User: The target is the putative N-acetyltransferase YuaI from Aliidongia: MWSIRSARATDIQAIAKVDVETWQTTYPGMLPDNLLMALDPRQRARQWSRFIAHRPGDTLIAVDEREHVLGFGSCGPQRETLLPYAGEIFTLYVAPDYQGQGVGRQLLVALFQRMIRGGLGSAMLWVLAANPSRYFYERVGGRRVADRLLDMGSFGVPAVAYGWPDLADAVRRAAGARSRID

The starting minibinder is: MSNEEKFKKLQKMLEEIEELLKTQDSSTPEVKKKLEEAEKLILDLYNNMPPEKDMELPALAAMIEAMEEFKQ

Backbone model:
């Protein structure tokens, strides 16, 4: 059993741990082991502390009855204003042991609701084209609305944007379809 | 140095490594040194990237994967 709430200053260390663990479990075999071992939860915690203090309410966490953090996400106004969407999901991470259990879907819906309360009626996000998690966004009603090649000099990294042009509709569709998608 | 400037520097370093590999083995001291410098910049970017910039971190992971291919 879990619930979703706004992150508080006392949650920062747990958020940073999930942040680092998500990297460490997503990228084995893709990243050097020495780089993975050098990821510093204390530095990530400093970044999250600044973000949560500056944008209270824009970071949500999923917690169990023992206050273990199962996942978290963050949102705000679109960073680059390149696409016709007011808001953006910046992060959506679910701890490895809890993936595939609906935590990510409930966090996404809660982030949509947070953005609606903040006056943002639409949202988008960027994801690497090779990331298999992108199909989750399609299943929850995201539409592929842009492609981008991240120019790394002699090679490029494909990314795609998913968009929800009407967050109120997206929340309603998620509520109506929850028994079929989990 | 801004995170945007660090990203551009990293891009240039990867281009330089690729150029060196046209005439050098990945085990040469020059290539190893360049790879090591790039890894330090990647770690700095990760550890200091603001959360609202987090989607750039997966792009950074792909740059690291390209670097690992250079080491073959």
């Amino acid at each position: 059993m879990w619930s979703i709430r706004s992150a508080r200053a006392t949650d920062i260390q747990a958020i940073a741990k999930v942040d680092v663990e998500t990297w460490q479990t997503t990228y084995p075999g893709m990243l050097p082991d020495n780089l993975l071992m050098a990821l510093d939860p204390r530095q990530r915690a400093r970044q999250w502390s600044r973000f949560i203090a500056h944008r209270p309410g824009d970071t949500l966490i999923a917690v169990d009855e023992r206050e273990h953090v199962l996942g978290f996400g963050s949102c705000g106004p679109q960073r680059e204003t390149l696409l016709p969407y007011a808001g953006e999901i910046f992060t959506l991470y679910v701890a490895p042991d809890y993936q595939g259990q609906g935590v990510g879907r409930q966090l996404l819906v809660a982030l949509f609701q947070r953005m609606i309360r903040g006056g943002l009626g639409s949202a988008m996000l960027w994801v690497l084209a090779a990331n298999p998690s992108r199909y989750f966004y399609e299943r929850v009603g995201g539409r592929r609305v842009a492609d981008r090649l991240l120019d790394m000099g002699s090679f490029g990294v494909p990314a795609v944007a998913y968009g929800w042009p009407d967050l109120a509709d997206a929340v309603r569709r998620a509520a109506g379809a929850r028994s079929r998608i989990d | 140095m801004s995170n945007e400037e660090k990203f551009k520097k990293l891009q240039k370093m990867l281009e330089e490594i690729e150029e060196l590999l046209k005439t050098q083995d990945s085990s040469t001291p020059e290539v190893k040194k360049k790879l090591e410098e790039a890894e330090k910049l990647i770690l700095d970017l990760y550890n200091n990237m603001p959360p609202e910039k987090d989607m750039e971190l997966p792009a950074l992971a792909a740059m690291i994967e390209a670097m690992e291919e250079f080491k073959q």

Where do they meet?

Expert: Binder helix 1 lies by target D151 to S154, helix 2 by L35 to R44, the next loop by Q47 to F51, and helix 3 across a largely hydrophobic surface including Y27, L128 and V157. All structures and binding effects here are computed, not measured. Each trial alters the template, the best binder so far.

User: What would you expect from P to I at position 51?

Expert: Roughly unchanged binding. This loop proline rests on target Q47, W48 and F51. The variant's pose is uncertain, so its contacts are unknown.

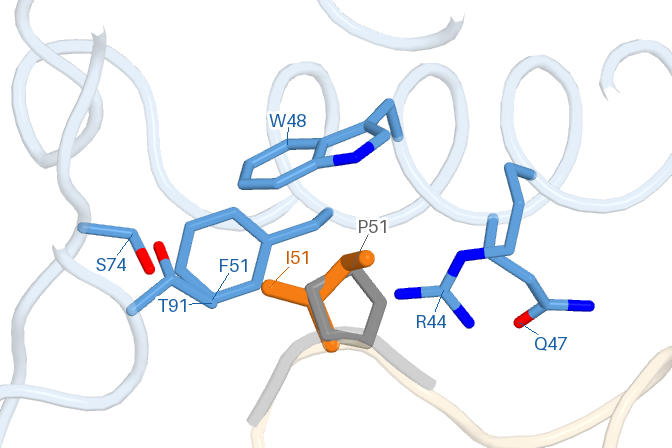
P to I at position 51 near target Q47, W48 and F51, with the old side chain gray, the new orange and the target blue. Here and below, any dashes link polar atoms that lie close in one sampled model; the text goes by what most predictions agree on, which may be fewer bonds.

User: Does E to V at position 52 push affinity up or down?

Expert: Neither, the predictions suggest. Valine keeps the packing against target F51 and F90 and the backbone hydrogen bond to R79, so the loop's acid seems dispensable.

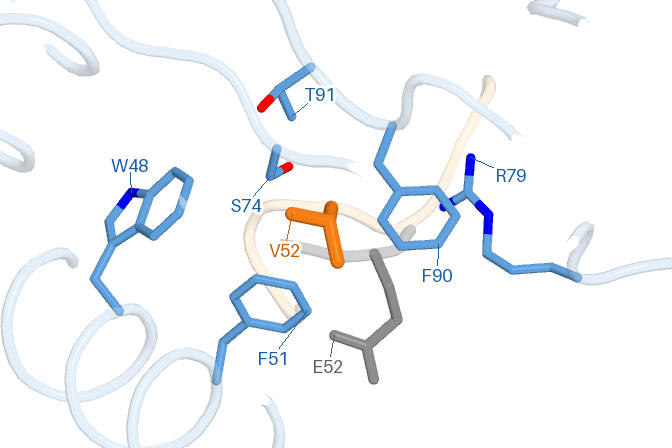
E to V at position 52, near target F51, R79 and F90.

User: With A to I at position 61 and A to M at position 62, is affinity gained or lost?

Expert: Neither, as modelled. These helix 3 alanines touch target Y27 and V157 respectively; the larger side chains cannot be placed reliably.

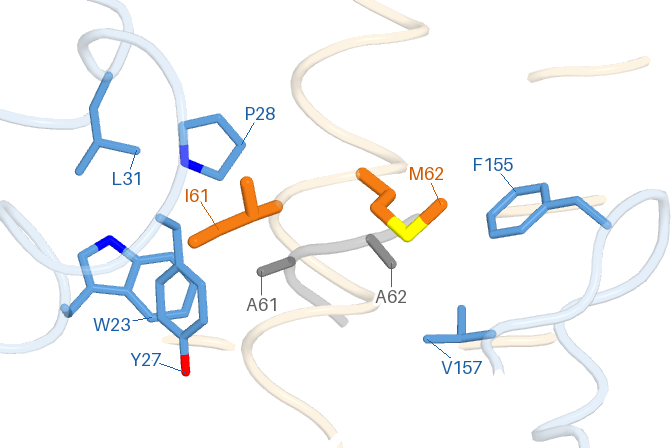
A to I at position 61 and A to M at position 62, near target Y27 and V157.

User: Does E to N at position 18 strengthen binding?

Expert: Yes, greatly, by prediction, and this becomes the template. In helix 1, glutamate hydrogen-bonds to target S154, whereas asparagine packs against M152 and F155. Binder L14, E15 and L21 join that patch, perhaps because a shorter, neutral residue lets the helix settle there.

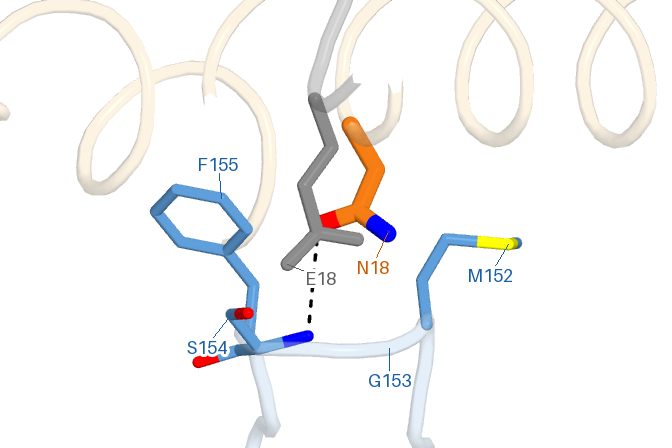
E to N at position 18 near target M152 to F155, with the old binder laid onto the new pose.

User: A to L at position 59: stronger or weaker?

Expert: Much weaker, computationally, with no reliable pose. This helix 3 alanine sits against target L150, where leucine's branched tip may fit poorly.

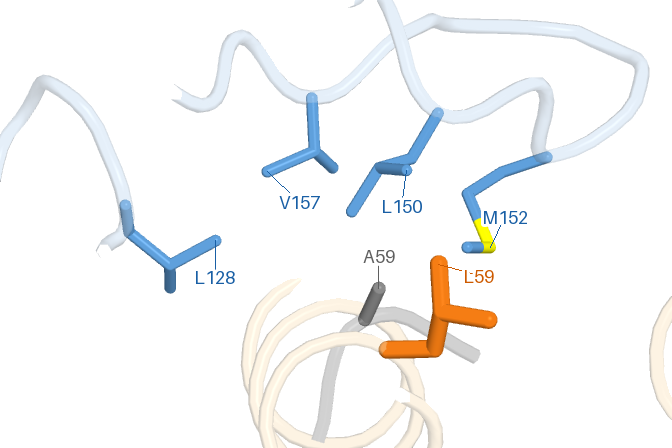
A to L at position 59, near target L128, L150 and V157.

User: What would you expect from I to Y at position 64?

Expert: Much weaker binding, likely. Isoleucine in helix 3 meets target P32. A large ring might crowd that spot, though the pose is too uncertain to tell.

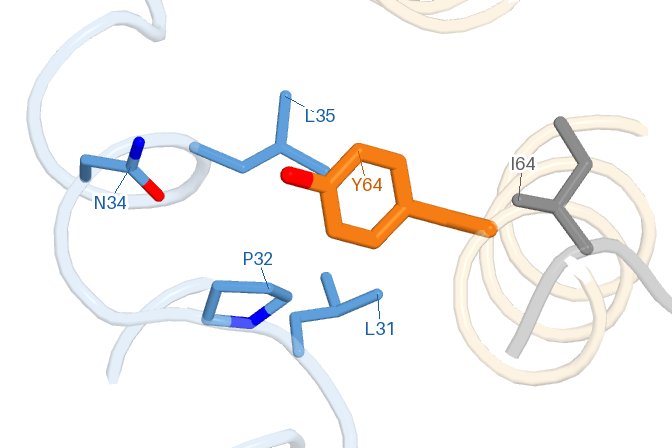
I to Y at position 64, near target L31, P32 and L35.

User: Does L to I at position 43 move affinity up or down?

Expert: Sharply down, in the model. This helix 2 leucine nestles among target L35, A38 and L39. Isoleucine yields no dependable pose; being equally hydrophobic, it may have the wrong shape.

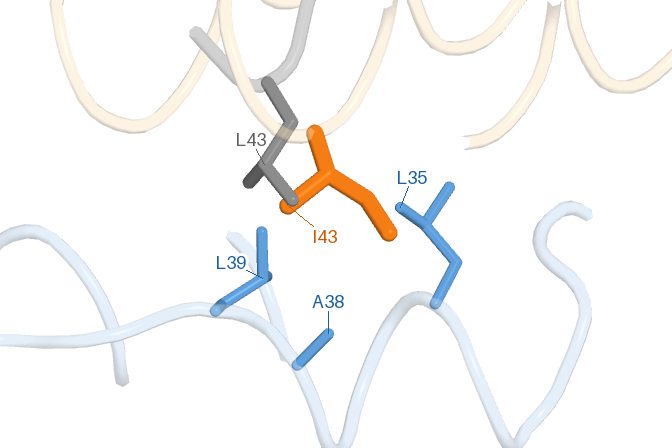
L to I at position 43, near target L35, A38 and L39.

User: Does P to V at position 50 gain or lose affinity?

Expert: It loses much predicted affinity, and the pose becomes doubtful. Proline only grazes target Q47, so contacts don't explain this; its rigidity may hold the binder's loop in shape.

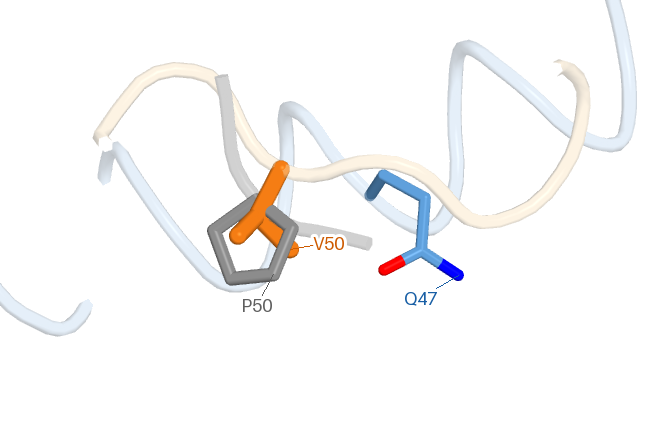
P to V at position 50, near target Q47.

User: Does L to M at position 43 strengthen binding?

Expert: No, modelled binding is far weaker, again without a trustworthy pose. Together with isoleucine, this suggests that target L35, A38 and L39 suit leucine's particular shape.

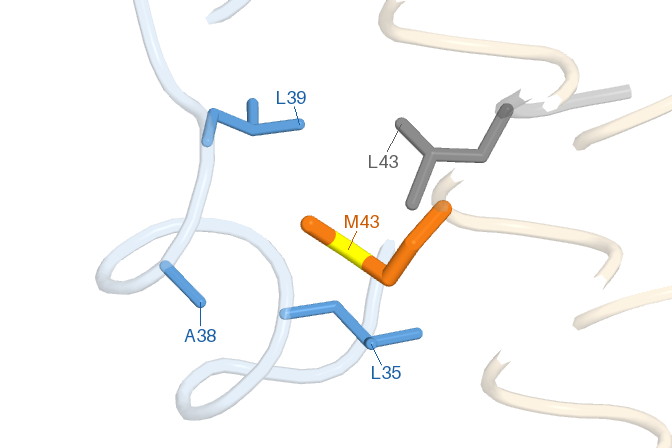
L to M at position 43, near target L35, A38 and L39.

User: N to A at position 18 with K to A at position 53: stronger or weaker?

Expert: Weaker, by prediction. The pose shifts, and binder positions 14, 15, 18 and 21 lose their hold on target M152 and F155. Loop position 53, previously just brushing target R79, gains a backbone hydrogen bond to it. Neither replacement can be blamed alone.

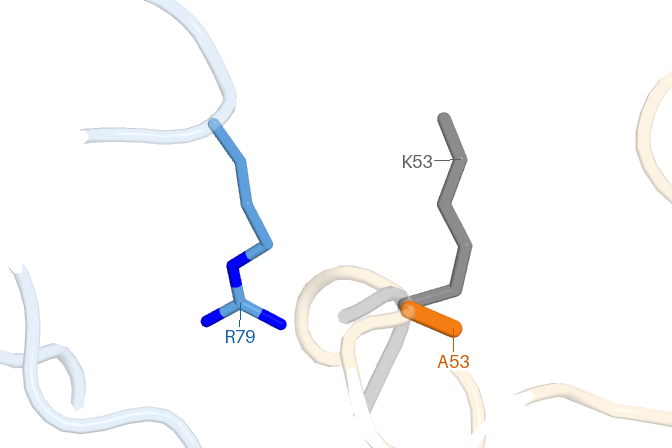
K to A at position 53, near target R79.

User: What would you expect from E to Y at position 65?

Expert: Stronger binding, probably, and it is carried forward. Glutamate in helix 3 lies along target M30, L31 and P32. Tyrosine keeps those contacts, reaches G29 and hydrogen-bonds to its backbone. A ring plausibly suits this nonpolar loop better than a charge.

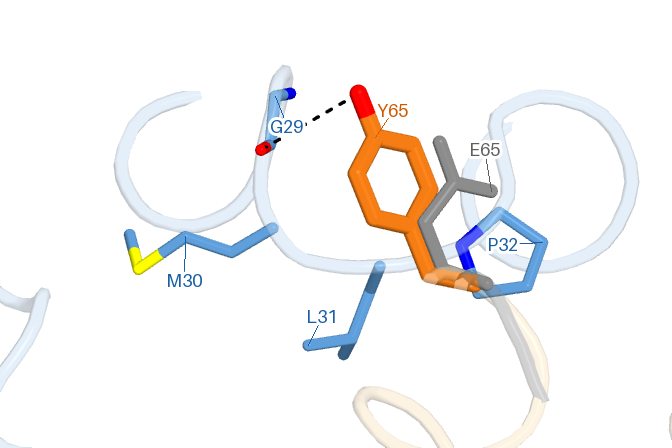
E to Y at position 65, near target G29 to P32.

User: Does L to V at position 60 send affinity up or down?

Expert: Far down, as computed. This helix 3 position trades target L150 for M152, while binder E15 and N18 stop packing against M152 and Y65 loses its hydrogen bond. The shorter side chain seems to unsettle the wider interface.

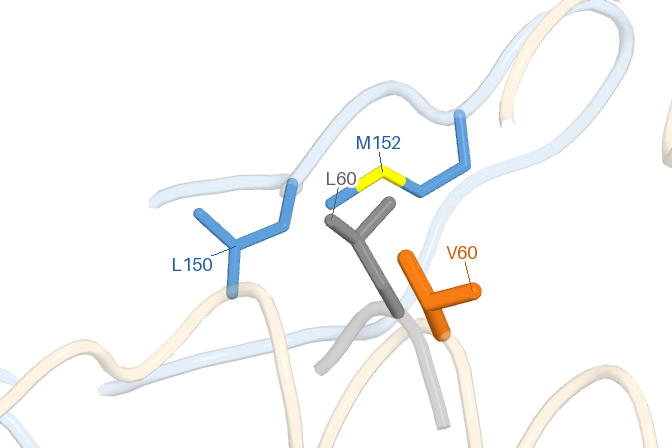
L to V at position 60, near target L150 and M152.

User: With P to E at position 51 and I to M at position 64, is affinity gained or lost?

Expert: Much is lost in the prediction, and no convincing pose emerges. The packing of binder P51 on target Q47 and W48, and of binder I64 on target P32, is at stake, but the effects cannot be separated.

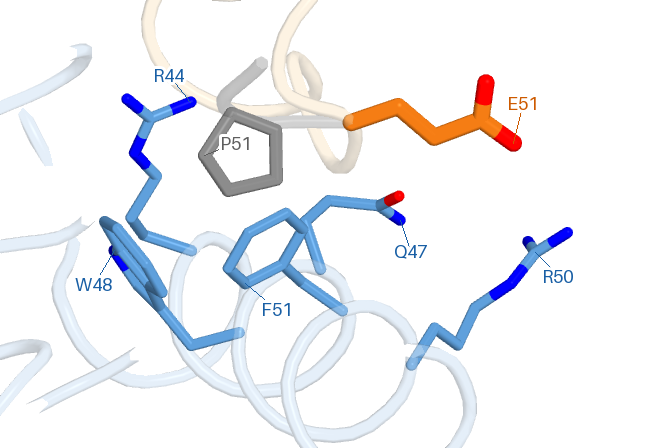
P to E at position 51 near target Q47, W48 and F51, with the variant laid onto the earlier pose.

User: Do P to I at position 51 and A to Q at position 59 together strengthen binding?

Expert: Yes, predicted binding improves, and both enter the template. Isoleucine adds target F51 to proline's contacts with Q47 and W48. Where alanine only skims target L128, L150 and V157, glutamine packs against them and hydrogen-bonds to the backbones of R148 and V157, which leucine's side chain cannot do. Isoleucine alone makes little difference on the starting binder, but this template differs, so the credit stays with the pair.

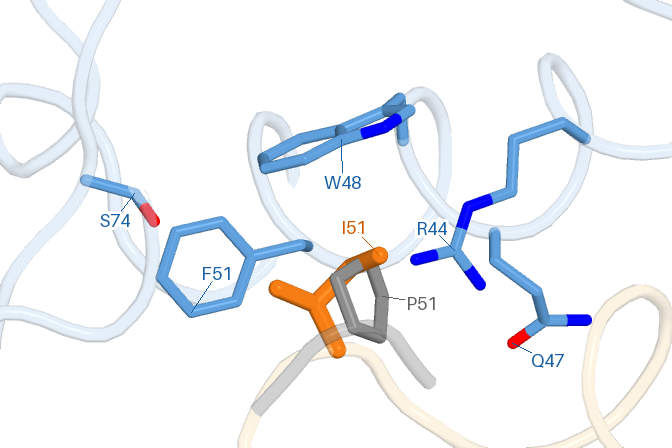
P to I at position 51, near target Q47, W48 and F51.

User: P to I at position 58: stronger or weaker?

Expert: Stronger, the model indicates, so it is kept. Both residues touch target W23, Y27 and L128. Isoleucine may fill that hydrophobic site better or regularize helix 3. Binder N48 and M49 also gain backbone hydrogen bonds to target Q47, while binder N47 loses one.

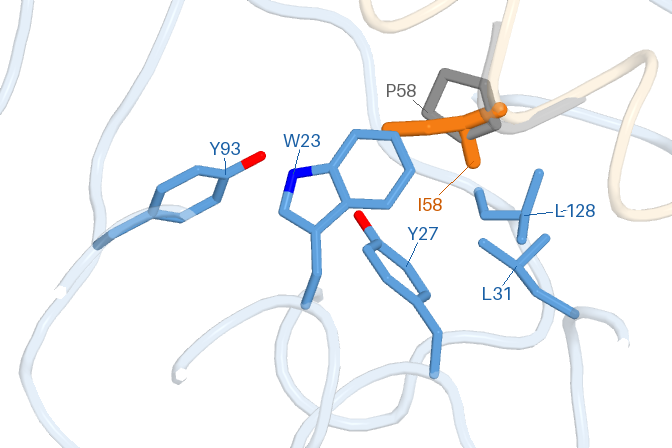
P to I at position 58, near target W23, Y27 and L128.

User: What would you expect from E to K at position 15?

Expert: Roughly unchanged binding, so the template stays. Either side chain leans from helix 1 onto target M152, suggesting that the sign of the charge matters little.

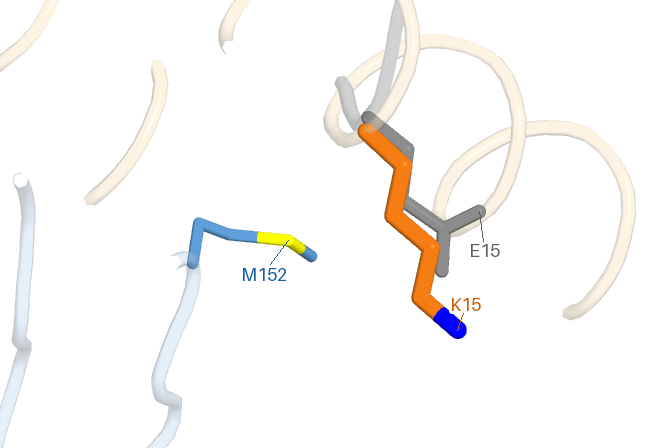
E to K at position 15, near target M152.

User: Which design comes out best?

Expert: The one carrying N18, I51, I58, Q59 and Y65, with a confidently modelled interface and far stronger predicted binding than the start: MSNEEKFKKLQKMLEEINELLKTQDSSTPEVKKKLEEAEKLILDLYNNMPIEKDMELIQLAAMIYAMEEFKQ

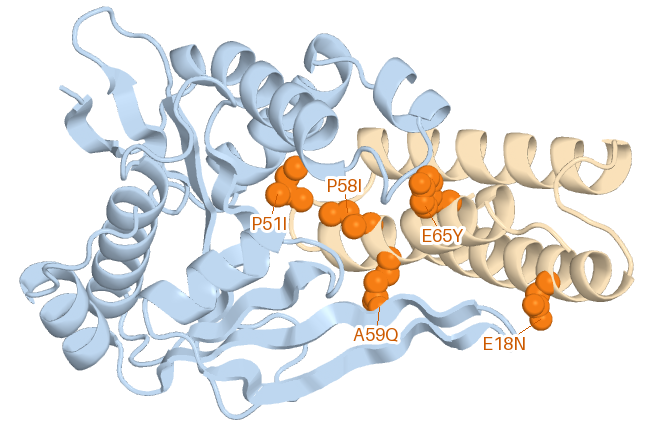
The final complex, target pale blue and binder pale orange, with changed side chains as orange spheres.

User: What does this target want from a binder?

Expert: The predictions favor hydrophobic packing edged with hydrogen bonds to the target's backbone. That means a short, neutral amide at binder position 18 beside target M152, isoleucine at 58 against target W23, Y27 and L128, and tyrosine at 65 along target G29 to P32. Glutamine at 59, reaching target R148 and V157, is favored together with isoleucine at 51.

They also favor keeping binder L43, P50, L60 and I64, while positions 15 and 52 appear more tolerant. Avoid leucine at 59, tyrosine at 64 and valine at 50 or 60, and be wary of swapping one hydrophobic shape for another at 43.